# Mutating a nanobody against a DUF493 protein

The target is a DUF493 domain-containing protein from an Anaerolineaceae bacterium.

Target sequence: MDEQSQPQLEFPLLFPLRIIGEEAEDFEEFVLEIVRRHVPDLLSENVVSRLSREQRYRSISVEFIAQNRAQVDNLCQELSQHKRIKMLL

Starting nanobody: EVQLQESGGGLVQAGGSLRLSCAASGRTFSIALTGWFRQAPGKEREFVAEIRKILGFTYYADSVKGRFTISRDNAKNTVYLQMNSLKPEDTAVYYCAAVGEDQEEYGYWGQGTQVTVSS

Predicted complex (target, then binder):
């Protein structure tokens, strides 16, 4: 990969997103409520919830078919506005 | 491990531009996220911008949207922060930071580079 060329993103595409915040009983529900507003057909088998090794953080991994760049940008922007969400990967 | 080194800081007049560079070395393939933070004297360190490895998606703090652009050159293992329309309140030490694929927070930090914007 050279610095003079960047591939164009072609939608639809499979978009993986990992959403990390401090562990709490309701964290998964909190995250999924937001995600489903942007991805109303999100399948439950495409959601994985894991605790970090230190058990301080909960990671919610989702995969979905993103239809366009705006869908991804809007989802990530909304997630990033919440203080409970520490990181998106 | 991963080492990060910032460069490109300096003194600039309000309205001017600077480009900061963050050169990464070591196990750079394991970096999932690179970001820029800044800390003004007497203030908490604050987030500025970040770029994800996956698809190159970016996010900006509201205070810099439209003025700053983060970008990546994978061949040089370098992330850039182009800062335009600089204001005195942008004065701070700017830090490059990274998250490895197995981390849950920014775990690698550079030493910082000073940006001073004069009125």
């Amino acid at each position: 990969m050279d610095e003079q060329s960047q591939p164009q993103l072609e939608f639809p595409l499979l978009f993986p997103l990992r959403i990390i915040g401090e562990e709490a009983e309701d964290f998964e529900e909190f995250v999924l409520e937001i995600v489903r507003r942007h991805v109303p057909d999100l399948l439950s088998e495409n959601v994985v919830s894991r605790l970090s090794r230190e058990q301080r953080y909960r990671s919610i991994s989702v995969e979905f078919i993103a239809q366009n760049r705006a869908q991804v940008d809007n989802l990530c922007q909304e997630l990033s506005q919440h203080k409970r969400i520490k990181m998106l990967l | 491990e991963v080492q990060l080194q910032e460069s490109g800081g300096g003194l600039v007049q309000a309205g001017g531009s600077l480009r900061l560079s963050c050169a990464a070395s070591g196990r750079t393939f394991s970096i999932a996220l690179t970001g820029w933070f800044r800390q003004a004297p007497g203030k908490e360190r604050e987030f500025v911008a970040e770029i994800r490895k996956i698809l190159g998606f970016t996010y900006y703090a509201d205070s810099v949207k439209g003025r700053f652009t983060i970008s990546r050159d994978n061949a040089k293992n370098t992330v850039y922060l182009q800062m335009n329309s600089l204001k005195p309140e942008d004065t701070a030490v700017y830090y490059c930071a990274a998250v490895g694929e197995d981390q849950e927070e920014y775990g690698y930090w550079g030493q910082g580079t000073q940006v001073t914007v004069s009125s």

The site spans several target strands, which present Phe15, Arg18, Ile20, Tyr57, Met87 and Leu89, and a helix carrying Arg69. Numbering runs sequentially along each chain, without an antibody scheme.

All structures and outcomes here come from computation, and none has been measured. Each trial mutates the template, the best nanobody so far, and is compared with it.

## p.Tyr59Lys/p.Tyr106Lys

Would this pair count as affinity maturation?

Result: No, predicted affinity erodes. In the template, CDR2's Tyr59 has no steady partner, while CDR3's Tyr106 rests on target Met87. The variant cannot be placed reliably, and the two lysines' effects cannot be separated.

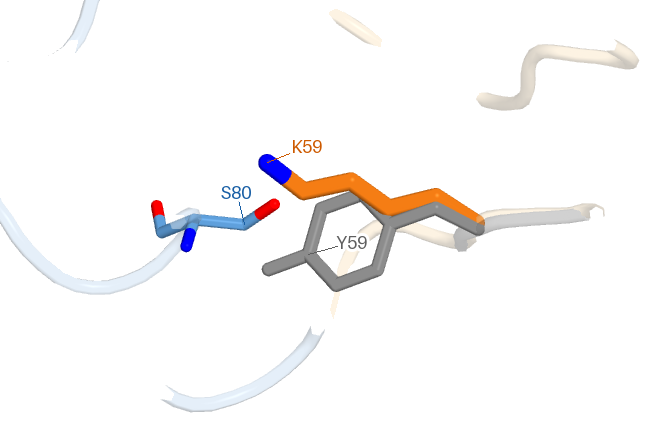
Mutation p.Tyr59Lys, overlaid on the template's pose near target Ser80, with the old side chain gray, the new one orange and the target blue. Dashes in these pictures mark polar contacts in a single prediction; the text counts only contacts that most of the models share.

## p.Glu104Phe

Would you keep this variant or drop it?

Result: Keep it; predicted binding improves, making this the template. CDR3's Glu104 touches target Ile20, Ser52 and Tyr57 but sits near the like-charged target Glu54. Phenylalanine retains those three partners and adds target Arg50, Leu51, Arg58 and Ser59. It probably helps by covering more of the strands while removing a repulsion.

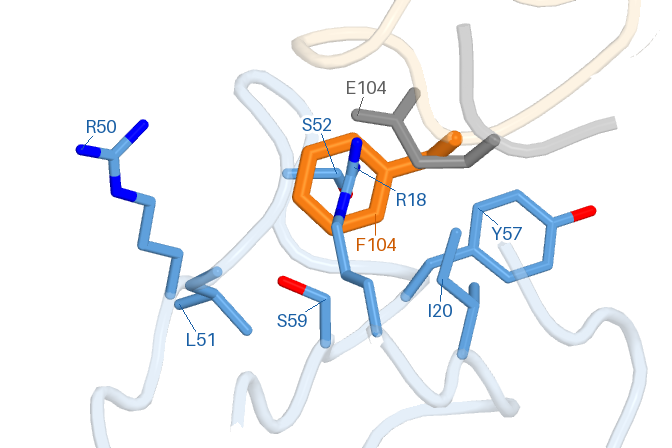
Mutation p.Glu104Phe with target Ile20, Arg50, Ser52 and Tyr57.

## p.Val99Ala/p.Asp102Asn

Does binding rise after these two CDR3 mutations?

Result: No, it is predicted to fall sharply. Val99 sits against target Met87 and Leu89, and Asp102 forms a salt bridge with target Arg50. No dependable pose emerges. Shrinking the valine or neutralizing the aspartate could each be responsible.

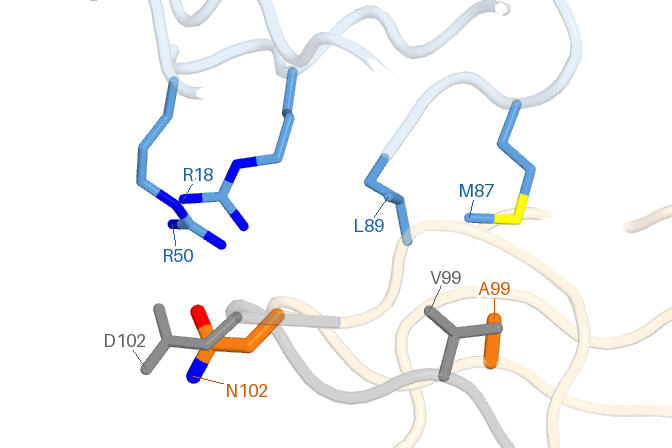
Mutations p.Val99Ala/p.Asp102Asn with target Arg50, Met87 and Leu89.

## p.Leu55Arg/p.Asp102Gln/p.Phe104Tyr

Is this an affinity-maturing combination?

Result: No, modelled affinity erodes badly. CDR2's Leu55 lies against target Leu9, Phe15, Arg69 and Val72, so arginine could bring like charges together. The variant also loses the charge at 102 and adds a hydroxyl to the ring at 104. Its pose is too uncertain to tell which matters.

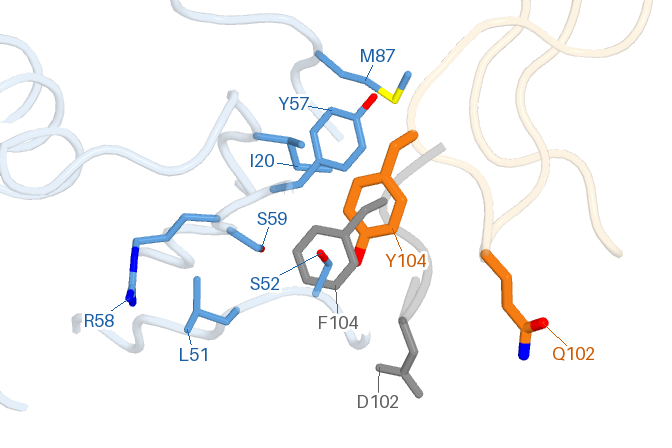
Mutations p.Asp102Gln/p.Phe104Tyr with target Ile20, Ser52, Tyr57 and Met87.

## p.Glu101Arg

Is this CDR3 charge reversal one to keep?

Result: Either way; predicted binding barely moves, and the template stays. Both residues hydrogen-bond to target Arg18 through their backbone, which may explain the tolerance. The pose does shift: nanobody Arg52 leaves target Leu88 and bonds to the backbone of target Pro16 and Leu89.

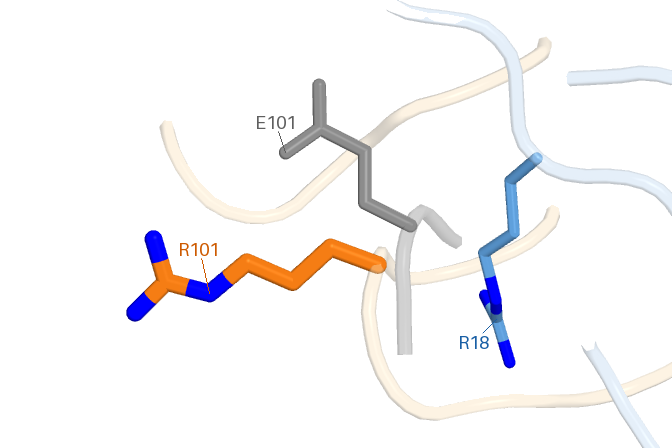
Mutation p.Glu101Arg with target Arg18.

## p.Gly107Ala

Does binding rise with this added methyl group?

Result: No, computed binding falls, and the pose becomes uncertain. CDR3's Gly107 has no stable target partner, so contacts do not explain the loss. The loop may need glycine's backbone freedom.

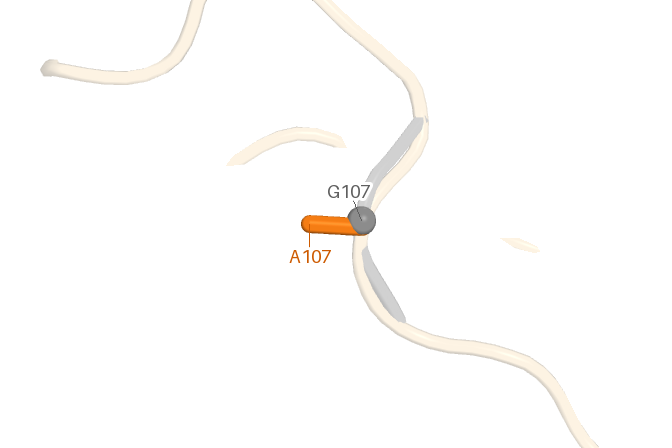
Mutation p.Gly107Ala overlaid on the template's pose, with no target residue close enough to draw.

## p.Ile54Pro/p.Gly100Pro/p.Asp102Thr

Would these mutations mature affinity?

Result: No, predicted affinity drops steeply. CDR2's Ile54 leans on target Phe15, CDR3's Gly100 grazes target Arg18, and Asp102 pairs with target Arg50. The variant finds no convincing pose. Prolines could distort both loops, and threonine cannot form the salt bridge.

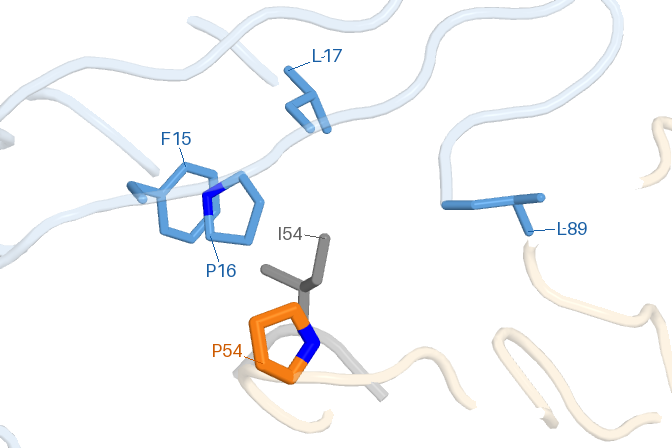
Mutation p.Ile54Pro overlaid on the template's pose, with target Phe15, Pro16, Leu17 and Leu89.

## p.Leu33Ile/p.Ile54Leu

Would you keep or drop this exchange of isomers?

Result: Drop it; modelled binding suffers. CDR1's Leu33 meets target Met87 and Leu89, while Ile54 meets target Phe15. Both positions stay hydrophobic, yet the pose is unresolved, suggesting that branching matters at one or both.

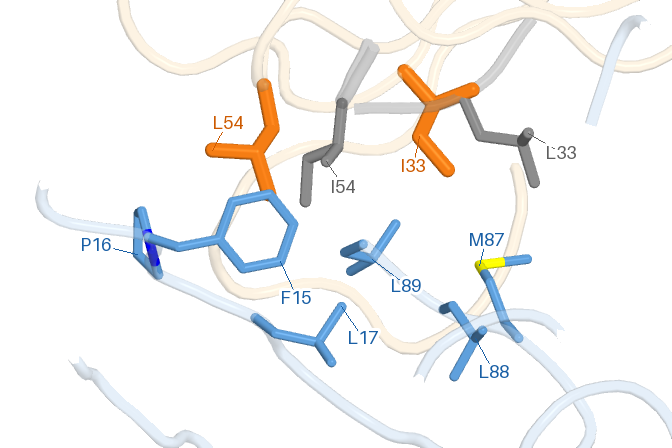
Mutations p.Leu33Ile/p.Ile54Leu with target Phe15, Met87 and Leu89.

## p.Tyr106Arg

Does arginine here raise binding?

Result: No, predicted binding falls a long way, with no reliable placement. This single mutation removes the ring that rests on target Met87. Methionine sits well against aromatic faces, and a flexible, charged chain is probably a poor substitute.

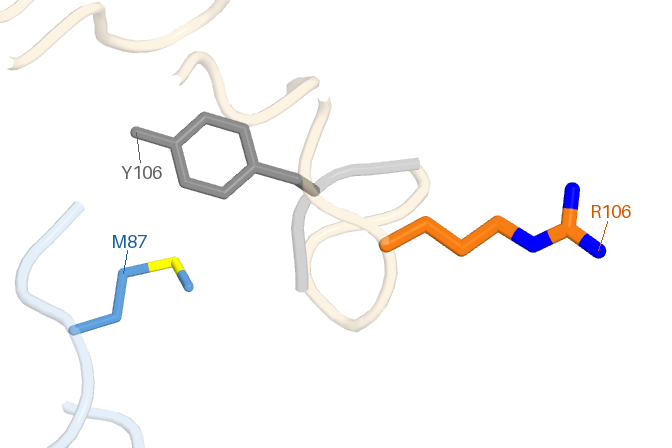
Mutation p.Tyr106Arg with target Met87.

## p.Leu33Arg/p.Phe104Tyr

Does this pair qualify as affinity maturation?

Result: No, computed affinity erodes severely, and no clear pose emerges. Arginine puts a charge where Leu33 meets the nonpolar target Met87 and Leu89. Tyrosine adds a hydroxyl to Phe104's broad contact around target Ile20. Either could be costly.

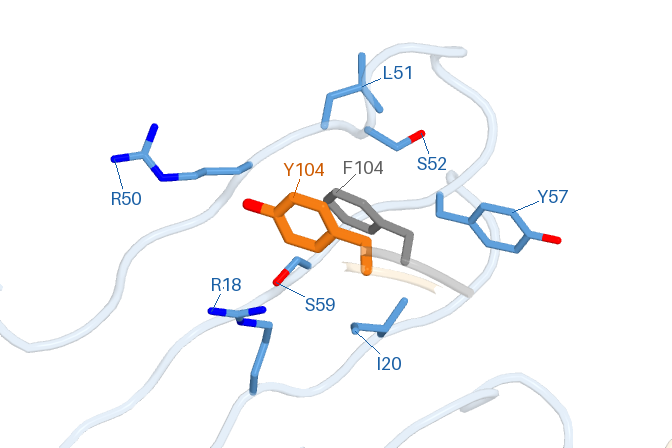
Mutation p.Phe104Tyr with target Ile20, Arg50, Ser52 and Tyr57.

## p.Leu55Gly/p.Glu101Arg/p.Gln103Glu

Would you keep this triple variant?

Result: Keep it; predicted binding improves greatly, and it becomes the template. Position 55 trades leucine's packing for a backbone hydrogen bond to target Arg69. Positions 101 and 103 retain their backbone bonds to target Arg18. Nanobody Arg52 leaves target Leu88 for Phe15, Leu17 and the Pro16 backbone. Glycine may let CDR2 settle closer, though it is not tested alone.

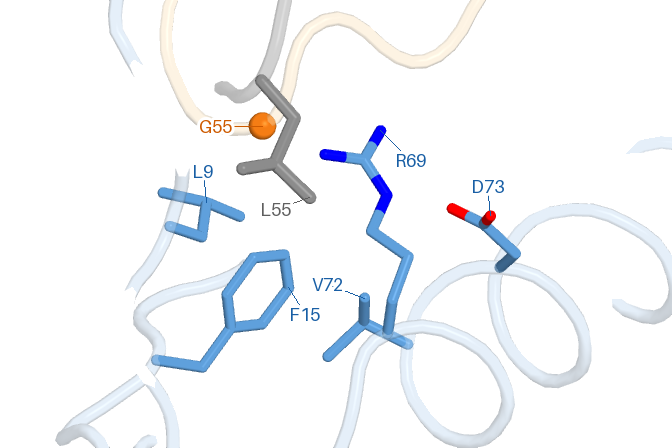
Mutation p.Leu55Gly with target Leu9, Phe15, Arg69 and Val72.

## p.Gly100Ile/p.Arg101Gly/p.Glu105Arg

Does binding rise after these CDR3 mutations?

Result: No, the model predicts a large fall and settles on no firm pose. In the template, Gly100 skims target Arg18 and Leu89, Arg101's backbone bonds to Arg18, and Glu105 touches target Tyr57. Added bulk, a looser backbone or reversed charge might each unsettle the loop.

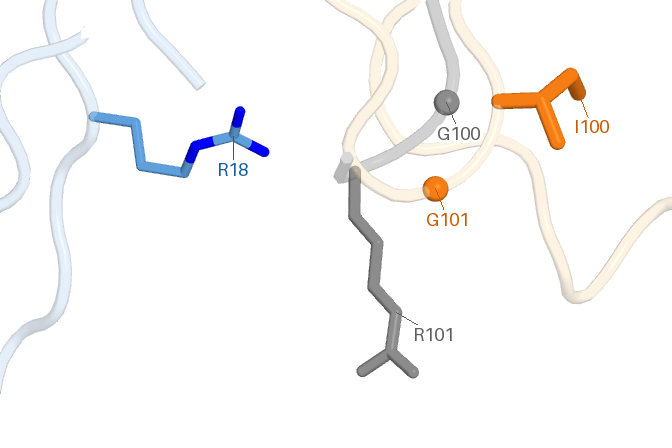
Mutations p.Gly100Ile/p.Arg101Gly with target Arg18.

## p.Arg52Met/p.Tyr59Lys

Would this CDR2 pair be considered affinity-maturing?

Result: Yes, predicted affinity matures, and this becomes the template. Arg52 touches target Phe15, Leu17 and Leu89 and bonds to the backbone of Pro16 and Leu89. Methionine gives up those bonds and nestles among target Leu17, Leu88 and Leu89, while nanobody Ile54 gains contact with target Phe15. Position 59 trades packing on target Ser80 for a faint brush with target Lys86. A nonpolar chain plausibly suits the leucines, but neither mutation is isolated.

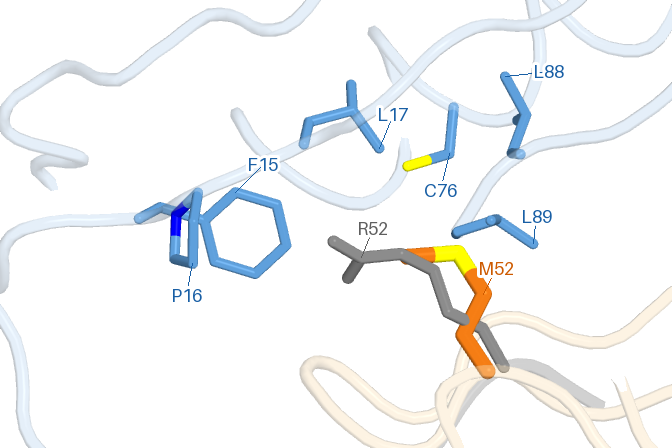
Mutation p.Arg52Met with target Phe15, Leu17, Leu88 and Leu89.

## p.Glu103Gln

Would you keep this reversion or drop it?

Result: Either way; modelled binding holds about level, so the template retains Glu103. The backbone bond to target Arg18 persists, and the charge seems dispensable. With p.Glu101Arg also neutral alone, this points indirectly to Gly55 as the source of the earlier large gain.

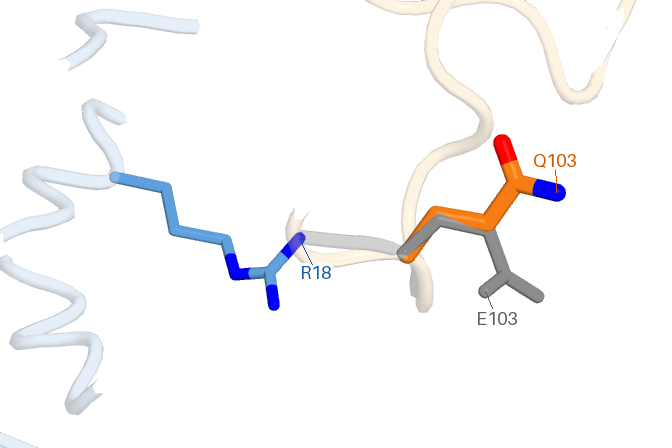
Mutation p.Glu103Gln with target Arg18.

## p.Val99Thr/p.Arg101Ala/p.Tyr106Met

Do these mutations raise binding?

Result: No, predicted binding falls heavily. Thr99 keeps target Met87 but loses Leu89, and Met106 loses tyrosine's hold on Met87. Ala101 preserves the backbone bond to target Arg18, but Glu103's disappears, and nanobody Phe57 parts from target Leu88. Thinner hydrophobic packing is a plausible cause, though no single mutation can be blamed.

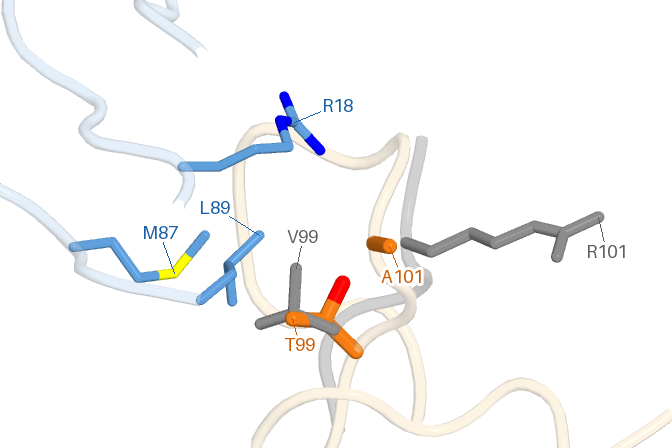
Mutations p.Val99Thr/p.Arg101Ala with target Arg18, Met87 and Leu89.

## p.Phe104Asn

Is this an affinity-maturing change?

Result: No, computed affinity erodes drastically. Of phenylalanine's partners across the target strands, asparagine retains only Ile20, and nanobody Phe57 loses target Leu88. A small polar side chain apparently cannot cover this patch.

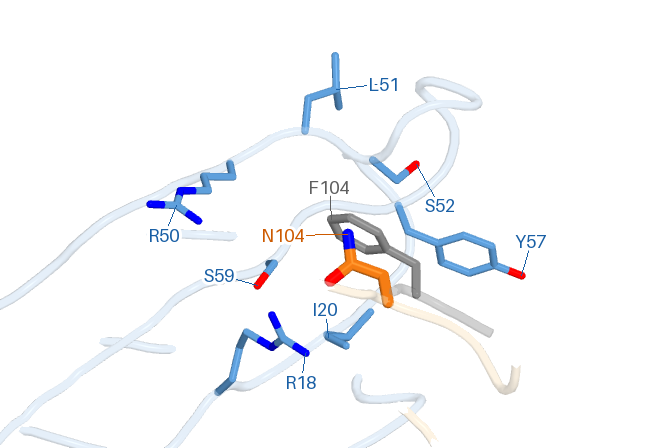
Mutation p.Phe104Asn with target Ile20, Arg50, Ser52 and Tyr57.

## The best design

The best design carries p.Arg52Met/p.Leu55Gly/p.Tyr59Lys/p.Glu101Arg/p.Gln103Glu/p.Phe104 in place of the starting residues, the last coming from p.Glu104Phe. It is predicted to bind far better than the starting nanobody, with a confidently modelled interface.

Final sequence: EVQLQESGGGLVQAGGSLRLSCAASGRTFSIALTGWFRQAPGKEREFVAEIMKIGGFTKYADSVKGRFTISRDNAKNTVYLQMNSLKPEDTAVYYCAAVGRDEFEYGYWGQGTQVTVSS

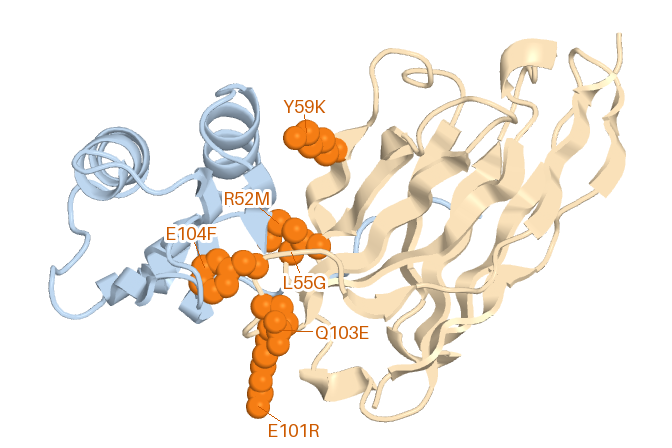
The final complex, with the target pale blue, the nanobody pale orange and side chains that differ from the start as orange spheres.

## What this target wants

The predictions favor phenylalanine at nanobody position 104, spread over target Ile20, Arg50 and Tyr57. Around target Leu17, Met87, Leu88 and Leu89, they favor nonpolar packing from nanobody Leu33, Met52, Phe57 and Val99, plus the ring of Tyr106. Nanobody Ile54 covers target Phe15 and Pro16.

Key polar contacts use the nanobody's backbone: Gly55 bonds to target Arg69, and positions 101 and 103 to target Arg18. Those last two tolerate changes in charge.

The models argue against glutamate or asparagine at 104, arginine at 106 and alanine at 107. Replacing Leu33, Ile54, Val99, Gly100 or Asp102, or putting tyrosine at 104, also looks risky, though that evidence comes only from combined mutations.